The site on this DUF7662 domain-containing protein from Geodermatophilaceae posed a problem of mixed chemistry. Helices and loops placed nonpolar side chains beside a pair of glutamates, with a lysine and an arginine elsewhere on the same surface. An antibody Fv had to cover the greasy parts while accommodating charges of both signs. None of these binders was made or assayed, so every structure and binding effect is a prediction.

Target: MSKYDPLEQWLRDPRRGDEATLGFADVEELLGASLPASAGRHRAWWANDPTHVHARAWLHAGWVVDAVDQRSLRVRFRRAA

Starting Fv: VH: QVQLVQSGAEVKKPGESVKVSCKASGYTGTPIGIHWVRQAPGQGLEWMGWINTIAGMIQYNEKFKGRVTITADKSTSTAYMELSSLRSEDTAVYYCARFLSGRRYWGQGTTVTVSS VL: DIQMTQSPSSLSASVGDRVTITCKASQNIDDDLAWYQQKPGKAPKLLISSASSLQSGVPSRFSGSGSGTDFTLTISSLQPEDFATYFCQQDASSLITFGQGTKVEIK

Backbone model:
């Protein structure tokens, strides 16, 4: 059980469209937990790398990150298919 | 602005149960992710567990396993913590909290006193 | 799981002193550390998040440093309102843990 499981559940909702853009603060609200400072500092934190616990949350939901903007603190998720 | 408002103080006898409520306000339909932390007189902070209603996630500190039950009612934005089989060492202030980066919210605390 | 060890458990200091409190994690927690101030009868108040990010409204005499396992809270010039207990908190894992606290008292 990971602190990122709520993001996986949110993305698994079949009523969700094919794209979701969230502010980092919105992601934290959804998680009920902090994002690490690395999410704001290192673009690589958002990589679609299944060795990262947090990336497995969106990857196992069938989504990928396709854009991140660390100035505006926003991330875009897109369905992988 | 998020506020966490807890139910009032409780006086209990050993062997009884207590259920503390924590109402979140200032939400705009977002999921509840609520932690419970207690502090015995003169002691440090002790994490008890948390619930996230989106994931259906509930985790407990193993110390309280079998005695604590954390629930939530999404329609009223209220979380609950119930502690059963109370002992005198359960006398403490019980806090609900949200722990988001620089946005850490604590309820006002609920004093639970367990005495004969 | 992740234990947080604070030191010292208490200290005596005078107004104007530089105070240093340390917190050590039993494993790497990157920057996922917060510092709180707590006064009697009150809920903890957030001072610093992400190891070094000063919370809005917190005086600049408070600073945090460190990453990985070793973290420091510094009060550069202690003021009368700073006599309180200070706690660190990690939330790198879903299981939250706190340091045991450091009580800062008047000398």
């Amino acid at each position: 059980m990971s602190k990122y499981d709520p993001l996986e559940q949110w993305l698994r909702d079949p009523r969700r469209g094919d794209e979701a853009t969230l502010g980092f603060a919105d992601v934290e609200e959804l998680l009920g937990a902090s994002l690490p400072a690395s999410a704001g500092r290192h673009r690589a934190w958002w990589a679609n790398d299944p060795t990262h616990v947090h990336a497995r949350a969106w990857l196992h939901a069938g989504w990928v990150v396709d854009a991140v903007d660390q100035r505006s603190l926003r991330v875009r998720f897109r369905r992988a298919a | 602005q998020v506020q966490l408002v807890q139910s009032g103080a409780e006086v209990k006898k050993p062997g009884e149960s207590v259920k503390v409520s924590c109402k979140a306000s200032g939400y705009t339909g977002t999921p509840i992710g609520i932690h419970w932390v207690r502090q015995a007189p003169g002691q440090g902070l002790e994490w008890m567990g948390w619930i996230n209603t989106i994931a259906g996630m509930i985790q407990y500190n193993e110390k309280f396993k079998g005695r604590v039950t954390i629930t939530a009612d999404k329609s009223t934005s209220t979380a609950y913590m119930e502690l059963s089989s109370l002992r005198s060492e359960d006398t403490a202030v019980y806090y609900c909290a949200r722990f988001l980066s620089g946005r850490r919210y604590w309820g006002q605390g609920t004093t639970v006193t367990v005495s004969s | 799981d992740i234990q947080m060890t604070q030191s010292p458990s208490s200290l005596s200091a005078s107004v104007g002193d530089r105070v240093t409190i340390t917190c050590k994690a039993s494993q790497n927690i990157d920057d996922d550390l917060a510092w709180y101030q707590q006064k009697p009868g009150k809920a903890p108040k957030l001072l610093i998040s992400s190891a070094s990010s000063l919370q809005s409204g917190v005086p600049s005499r408070f600073s945090g440093s460190g990453s990985g396992t070793d973290f420091t809270l510094t009060i550069s010039s202690l003021q009368p309102e700073d006599f309180a207990t200070y706690f660190c908190q990690q939330d790198a894992s879903s299981l939250i843990t706190f340091g045991q606290g450091t009580k800062v008292e008047i000398k």

Numbering runs sequentially along each chain. Antibody residues are marked heavy-chain or light-chain, and unmarked residues belong to the target.

In the starting model, CDR-H2 lay across the target's Pro6, Trp10 and Leu30, with heavy-chain Asn52 hydrogen-bonded to the backbone of Leu30 and Leu31. CDR-H3 met Glu28, Glu29 and the loop beyond them, while the light chain reached Lys3, Ser34, Pro36 and Arg41. Each trial was compared with the template, the best design up to that point.

Trial 1 combined heavy-chain L100I with light-chain D31S, S50R and D91A, and was predicted to impair binding severely. The variant had no reliable placement on the target. In the template, heavy-chain Leu100 covered Glu28, Glu29, Gly32 and Ala33, light-chain Asp31 paired with Arg41, and light-chain Asp91 hydrogen-bonded to Lys3 and Ser34. Removing those acids and adding an arginine may have suited the target's basic residues poorly.

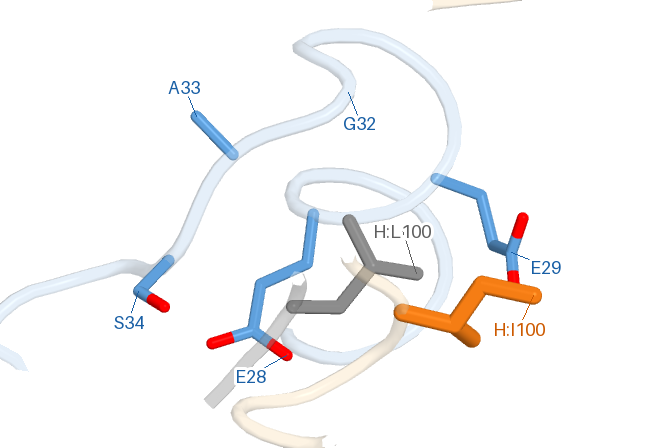
Heavy-chain L100I is laid onto the earlier pose beside Glu28, Glu29 and Gly32 to Ser34, with the old side chain gray, the new one orange and the target's residues blue. Here and below, any dashes link polar atoms that lie close in one sampled model; the text follows the consensus of the predictions, so the two can differ.

Heavy-chain I54L, A55F and L100A, in trial 2, were predicted to impair binding. Heavy-chain Phe55 took over the Trp10 and Leu30 contacts from position 54 but left Pro6. The small heavy-chain Ala100 reached only Glu29, and heavy-chain Arg103 lost its salt bridge to Glu28. Thinner coverage around the glutamates was a plausible cost.

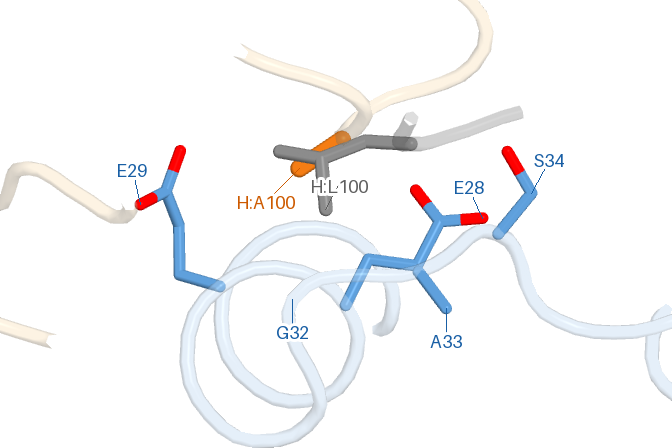
Heavy-chain L100A is shown with the target's Glu28, Glu29, Gly32, Ala33 and Ser34.

Trial 3 made heavy-chain N52L, I58Q and R103K with light-chain D91E, and predicted binding was greatly impaired. No trustworthy pose emerged. Leucine could not reproduce the side-chain hydrogen bonding of heavy-chain Asn52. The swaps at heavy-chain 103 and light-chain 91 kept their charges but altered the reach of groups that had held the target, so several causes were possible.

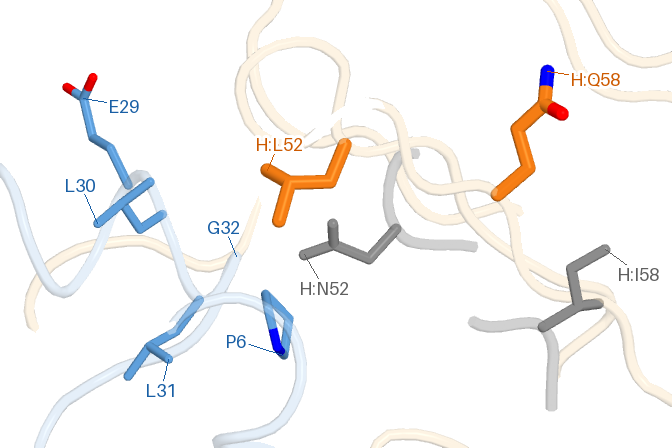
Heavy-chain N52L and I58Q are shown with the target's Pro6 and Glu29 to Gly32.

Heavy-chain R103T and light-chain D31E left predicted binding essentially unchanged in trial 4, and were not carried forward. The threonine gave up the salt bridges to Glu28 and Glu29, while light-chain Glu31 kept the one to Arg41. Heavy-chain His35 gained a hydrogen bond to the Gly32 backbone. Either the arginine was dispensable here or other changes offset its loss.

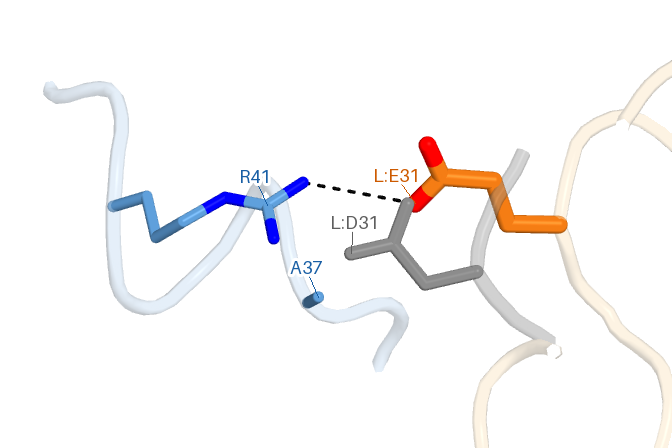
Light-chain D31E is shown with the target's Ala37 and Arg41.

In trial 5, heavy-chain N52R and L100F with light-chain D32G were predicted to impair binding. The complex could not be modelled with confidence. Bulkier residues replaced heavy-chain Asn52 and Leu100, both close against the target's backbone, which may have caused crowding. Glycine also removed the light-chain side chain that had rested on Pro36.

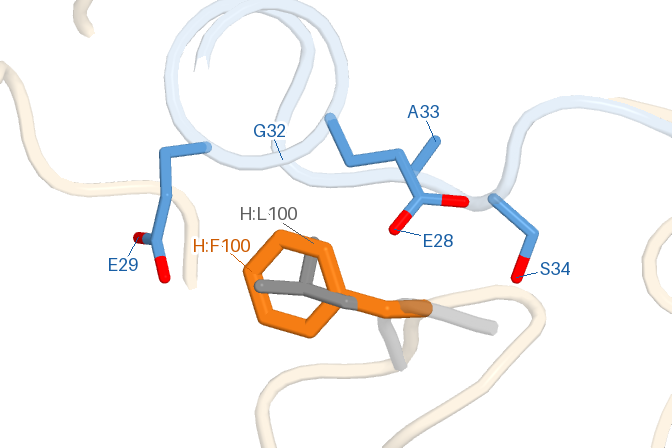
Heavy-chain L100F is laid onto the earlier pose beside the target's Glu28, Glu29 and Gly32 to Ser34.

Trial 6 paired light-chain D31E and S93D, which were predicted to improve binding and entered the template. The contacts did little to explain this. Light-chain Glu31 only grazed Ala37 and Arg41, where aspartate had formed a salt bridge, and light-chain Asp93 merely brushed Lys3. Extra negative charge near that lysine may have helped at a distance.

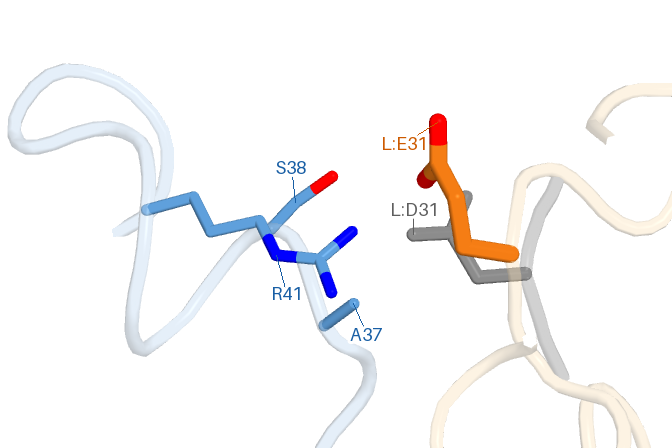
Light-chain D31E is shown with the target's Ala37, Ser38 and Arg41.

For heavy-chain I32Y, W50E, I54V and I58F, trial 7 predicted badly impaired binding. The Fv found no dependable pose. Heavy-chain Trp50 had covered Leu31 and Gly32, while heavy-chain Ile32 and Ile54 flanked Leu30. Putting a charge in place of a broad aromatic ring against this nonpolar surface was a likely liability, though it was not tested alone.

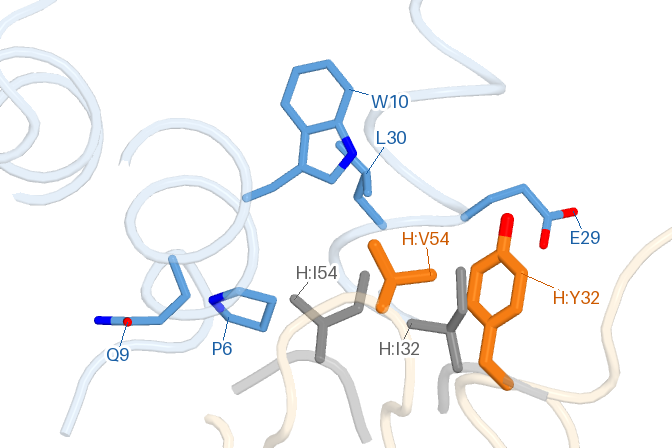
Heavy-chain I54V and I32Y are shown with the target's Pro6, Gln9, Trp10, Glu29 and Leu30.

Trial 8 introduced heavy-chain A55I, G56D, M57Y and R104E. Together they were predicted to improve binding, and all were carried forward. Where alanine had touched only Pro6, heavy-chain Ile55 spread across Pro6, Gln9 and Trp10 and made a backbone hydrogen bond to Gln9. Heavy-chain Tyr57 kept Asp5 and Pro6, a natural partner for an aromatic ring, but released Met1. Neither new acid had a steady contact, and the bond from heavy-chain 104 to Ser34 disappeared. Fuller coverage of the helix was the most visible gain, although credit belonged to the set.

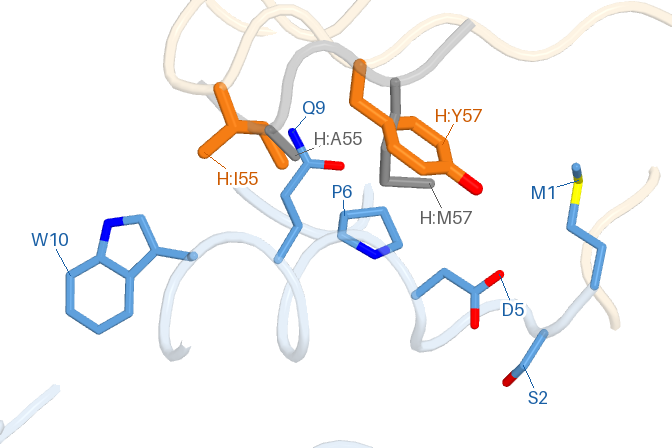
Heavy-chain M57Y and A55I are shown, with the old binder laid onto the new pose, near the target's Met1, Asp5, Pro6, Gln9 and Trp10.

Predicted binding was impaired in trial 9 by heavy-chain I32H and I55N with light-chain D93W. Heavy-chain His32 still met Glu29, and heavy-chain Asn55 retained Trp10 while hydrogen-bonding to the Pro6 backbone. That bond, however, replaced nonpolar contact with the proline. Light-chain Trp93 only skimmed Met1 and Lys3, and light-chain Glu31 lost a salt bridge to Arg41 present in the current template.

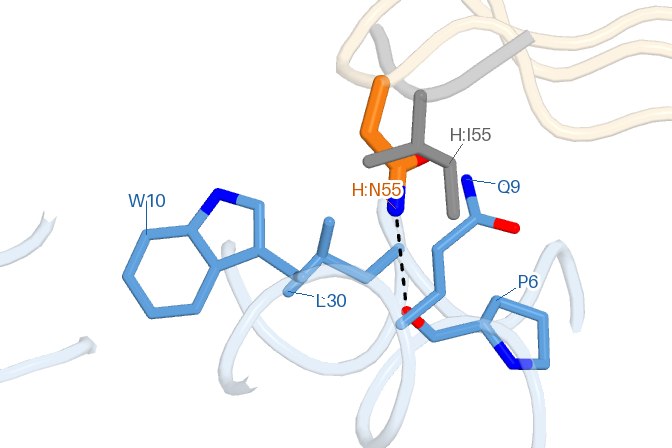
Heavy-chain I55N is shown with the target's Pro6, Gln9, Trp10 and Leu30.

Trial 10 applied heavy-chain N52I, I55A and Y57M, which were predicted to impair binding sharply. No credible complex was obtained. Two swaps restored starting residues, undoing part of trial 8. The third removed the amide of heavy-chain Asn52, by then bonded to the backbone of Glu29 and Leu30, so CDR-H2 probably lost both coverage and a polar anchor.

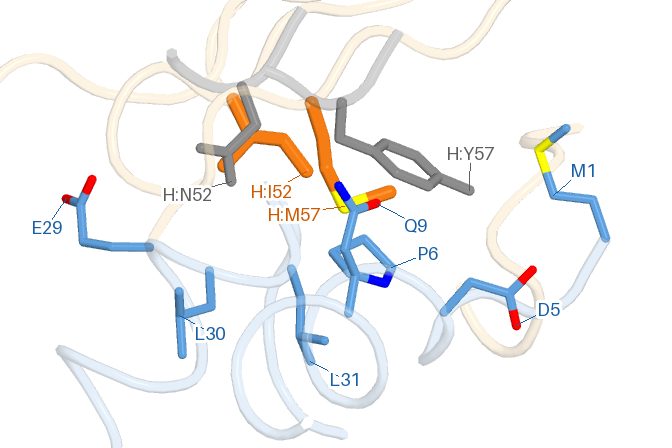
Heavy-chain Y57M and N52I are shown with the target's Asp5, Pro6, Gln9 and Glu29 to Leu31.

Heavy-chain N52D, Y57A and L100R followed in trial 11, with binding predicted to be heavily impaired. The pose was too uncertain to read. Aspartate has asparagine's shape but cannot donate a hydrogen bond to a backbone carbonyl, and alanine removed the ring over Pro6. Arginine at heavy-chain 100 did not rescue the set, despite the nearby glutamates.

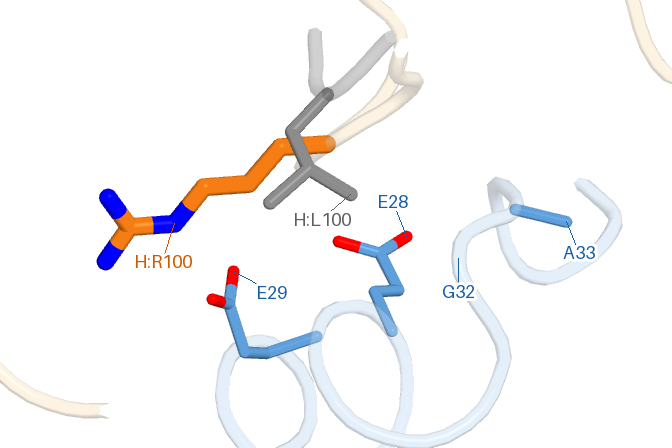
Heavy-chain L100R is shown with the target's Glu28, Glu29, Gly32 and Ala33.

Trial 12 made just heavy-chain N52V and Q59V, and was predicted to impair binding greatly. Heavy-chain Val59 touched Met1 as glutamine had. Heavy-chain Val52 leaned on Pro6 but lost the hydrogen bonds to the Glu29 and Leu30 backbone. This was the clearest hint that nonpolar contact could not replace the asparagine, though light-chain Asp32 also left Pro36.

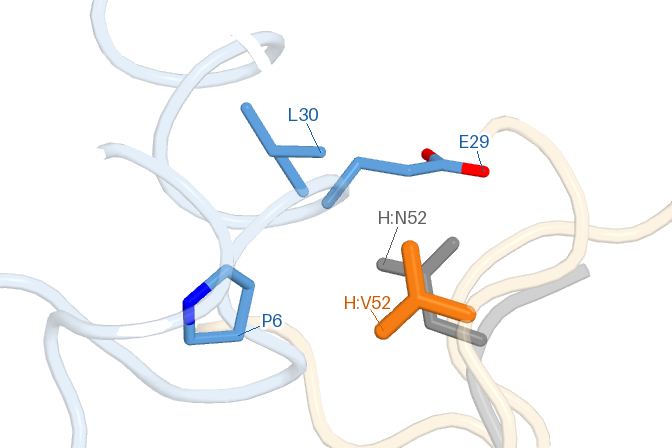
Heavy-chain N52V is shown with the target's Pro6, Glu29 and Leu30.

With heavy-chain I55F and light-chain D93S and L95T, trial 13 was predicted to impair binding. Heavy-chain Phe55 added Leu30 to its contacts but lost the backbone hydrogen bond to Gln9. Heavy-chain Tyr57 moved off Asp5, suggesting that the larger ring displaced the loop. The light chain shed an acid near Lys3 and lost its Arg41 salt bridge, and its position 95 stayed clear of the target.

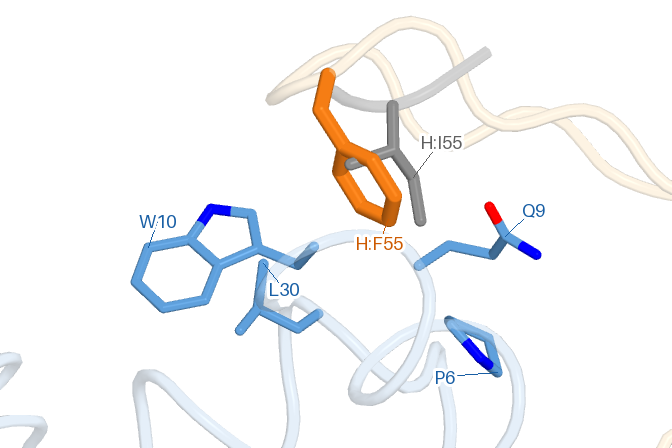
Heavy-chain I55F is shown with the target's Pro6, Gln9, Trp10 and Leu30.

Trial 14 joined heavy-chain S101D to light-chain D32Y, and the prediction was strongly impaired binding. Both residues gained contacts: the aspartate made a backbone hydrogen bond to Ser34, and the tyrosine reached Lys3 and Tyr4 as well as Pro36. But light-chain Glu31 traded Arg41 for Ser38, and light-chain Asp91 lost Ala33 and its bond to the Ser34 backbone. The new contacts apparently did not repay that rearrangement, and another acid near Glu28 may have added repulsion.

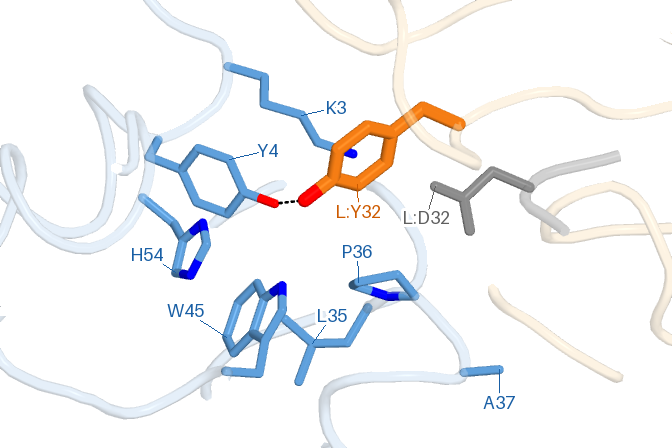
Light-chain D32Y is shown with the target's Lys3, Tyr4, Pro36, Ala37, Trp45 and His54.

Heavy-chain I54L and F99L with light-chain I96N were predicted to improve binding in trial 15, and became part of the template. The two leucines touched the target only lightly, and light-chain Asn96 had no steady contact. The gains lay nearby, where heavy-chain Leu100 regained Gly32 and heavy-chain Arg103 reached Ala25 and its backbone, although some light-chain contacts lapsed. CDR-H3 may have settled more comfortably. I54L had also appeared in the losing trial 2, so its own value remained unclear.

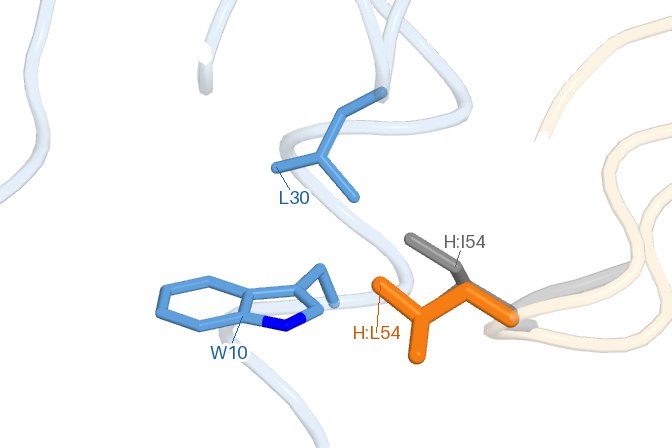
Heavy-chain I54L is shown with the target's Trp10 and Leu30.

Trial 16 tested heavy-chain I32R, I34S and R103K, and binding was predicted to be impaired. Heavy-chain Arg32 formed a salt bridge with Glu29, but heavy-chain Arg98 lost its own. Heavy-chain Lys103 held none of arginine's contacts with Ala25, Glu28 and Glu29. Keeping the charge thus failed to keep the network, though trial 4 cautioned against blaming that position alone. Serine at heavy-chain 34, away from the target, may also have loosened the antibody's core.

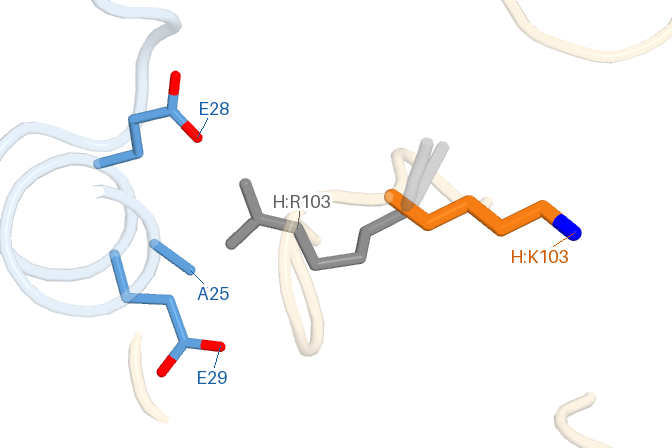
Heavy-chain R103K is shown with the target's Ala25, Glu28 and Glu29.

In trial 17, heavy-chain L54R, Y57F and L100F with light-chain D93G were predicted to impair binding by a wide margin. Heavy-chain Phe57 kept Asp5 and Pro6, and heavy-chain Arg54 only grazed Leu30. Heavy-chain Phe100 held the glutamates but lost Gly32 and Ala33, while heavy-chain Arg103 left Ala25. The rigid ring seemed to fit less well than leucine, and the light chain again lost its acid near Lys3.

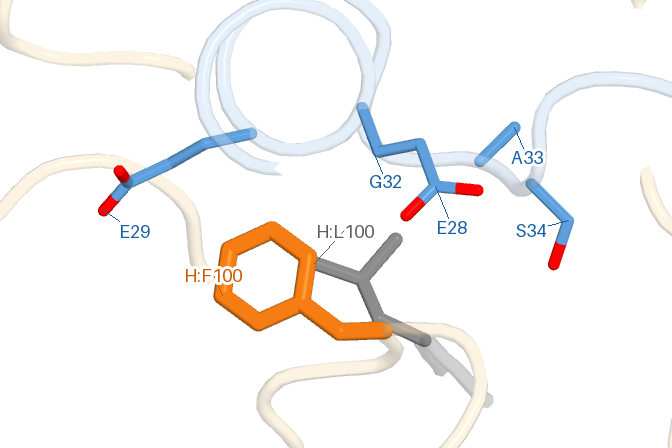
Heavy-chain L100F is shown with the target's Glu28, Glu29, Gly32, Ala33 and Ser34.

Heavy-chain Y57S and R103M with light-chain D91G and S94A made up trial 18, which was predicted to impair binding drastically. No convincing pose was found. The swaps removed the ring over Pro6, a positive charge facing Glu28 and Glu29, and the light-chain acid paired with Lys3, probably weakening separate parts of the interface at once.

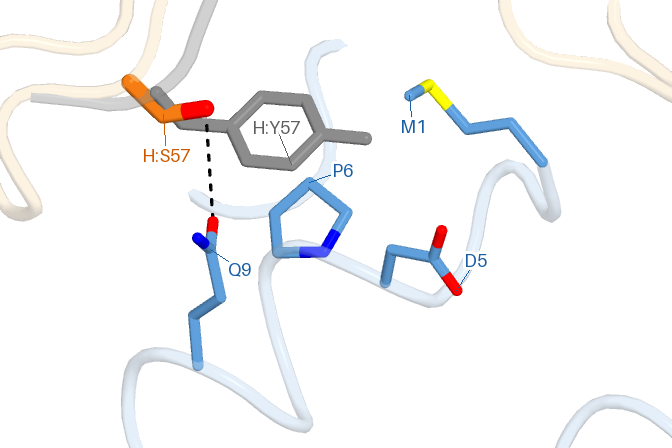
Heavy-chain Y57S is shown with the target's Met1, Asp5, Pro6 and Gln9.

The best design came from trial 15. It had a confidently modelled interface and was predicted to bind far better than the start. It carried heavy-chain I54L, A55I, G56D, M57Y, F99L and R104E, with light-chain D31E, S93D and I96N.

Final Fv: VH: QVQLVQSGAEVKKPGESVKVSCKASGYTGTPIGIHWVRQAPGQGLEWMGWINTLIDYIQYNEKFKGRVTITADKSTSTAYMELSSLRSEDTAVYYCARLLSGREYWGQGTTVTVSS VL: DIQMTQSPSSLSASVGDRVTITCKASQNIDEDLAWYQQKPGKAPKLLISSASSLQSGVPSRFSGSGSGTDFTLTISSLQPEDFATYFCQQDADSLNTFGQGTKVEIK

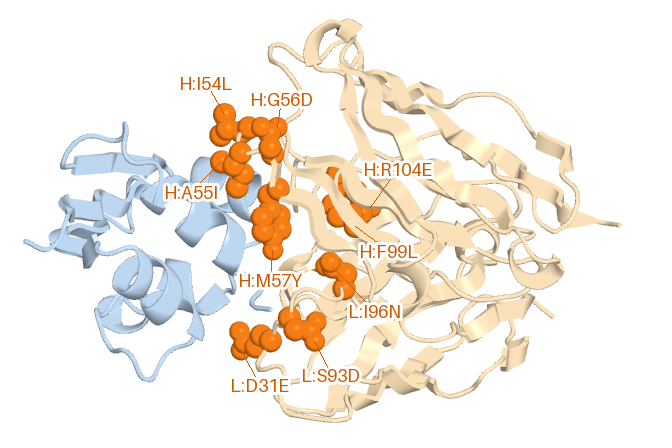
The final complex is shown with the target pale blue, the binder pale orange and the side chains that differ from the start as orange spheres.

No swap was tested alone, so the lessons rest on recurring patterns. The predictions favored nonpolar coverage of the target's Pro6, Trp10, Leu31 and Gly32, supplied by heavy-chain Trp50, Ile55 and Tyr57. They favored a small neutral amide against the Glu29 and Leu30 backbone, and a leucine across Glu28, Glu29 and the following loop: every variant that replaced heavy-chain Asn52 or Leu100 fared worse.

Charges were best placed with heavy-chain Arg98 and Arg103 facing the glutamates, though the case for the latter was mixed, and with light-chain Glu31 and Asp91 facing Arg41 and Lys3. The predictions argued against stripping those light-chain acids, shrinking heavy-chain Tyr57, or putting aromatic bulk at heavy-chain 55, heavy-chain 100 or light-chain 32. Added contacts were a poor bargain when existing hydrogen bonds and salt bridges were lost along the way.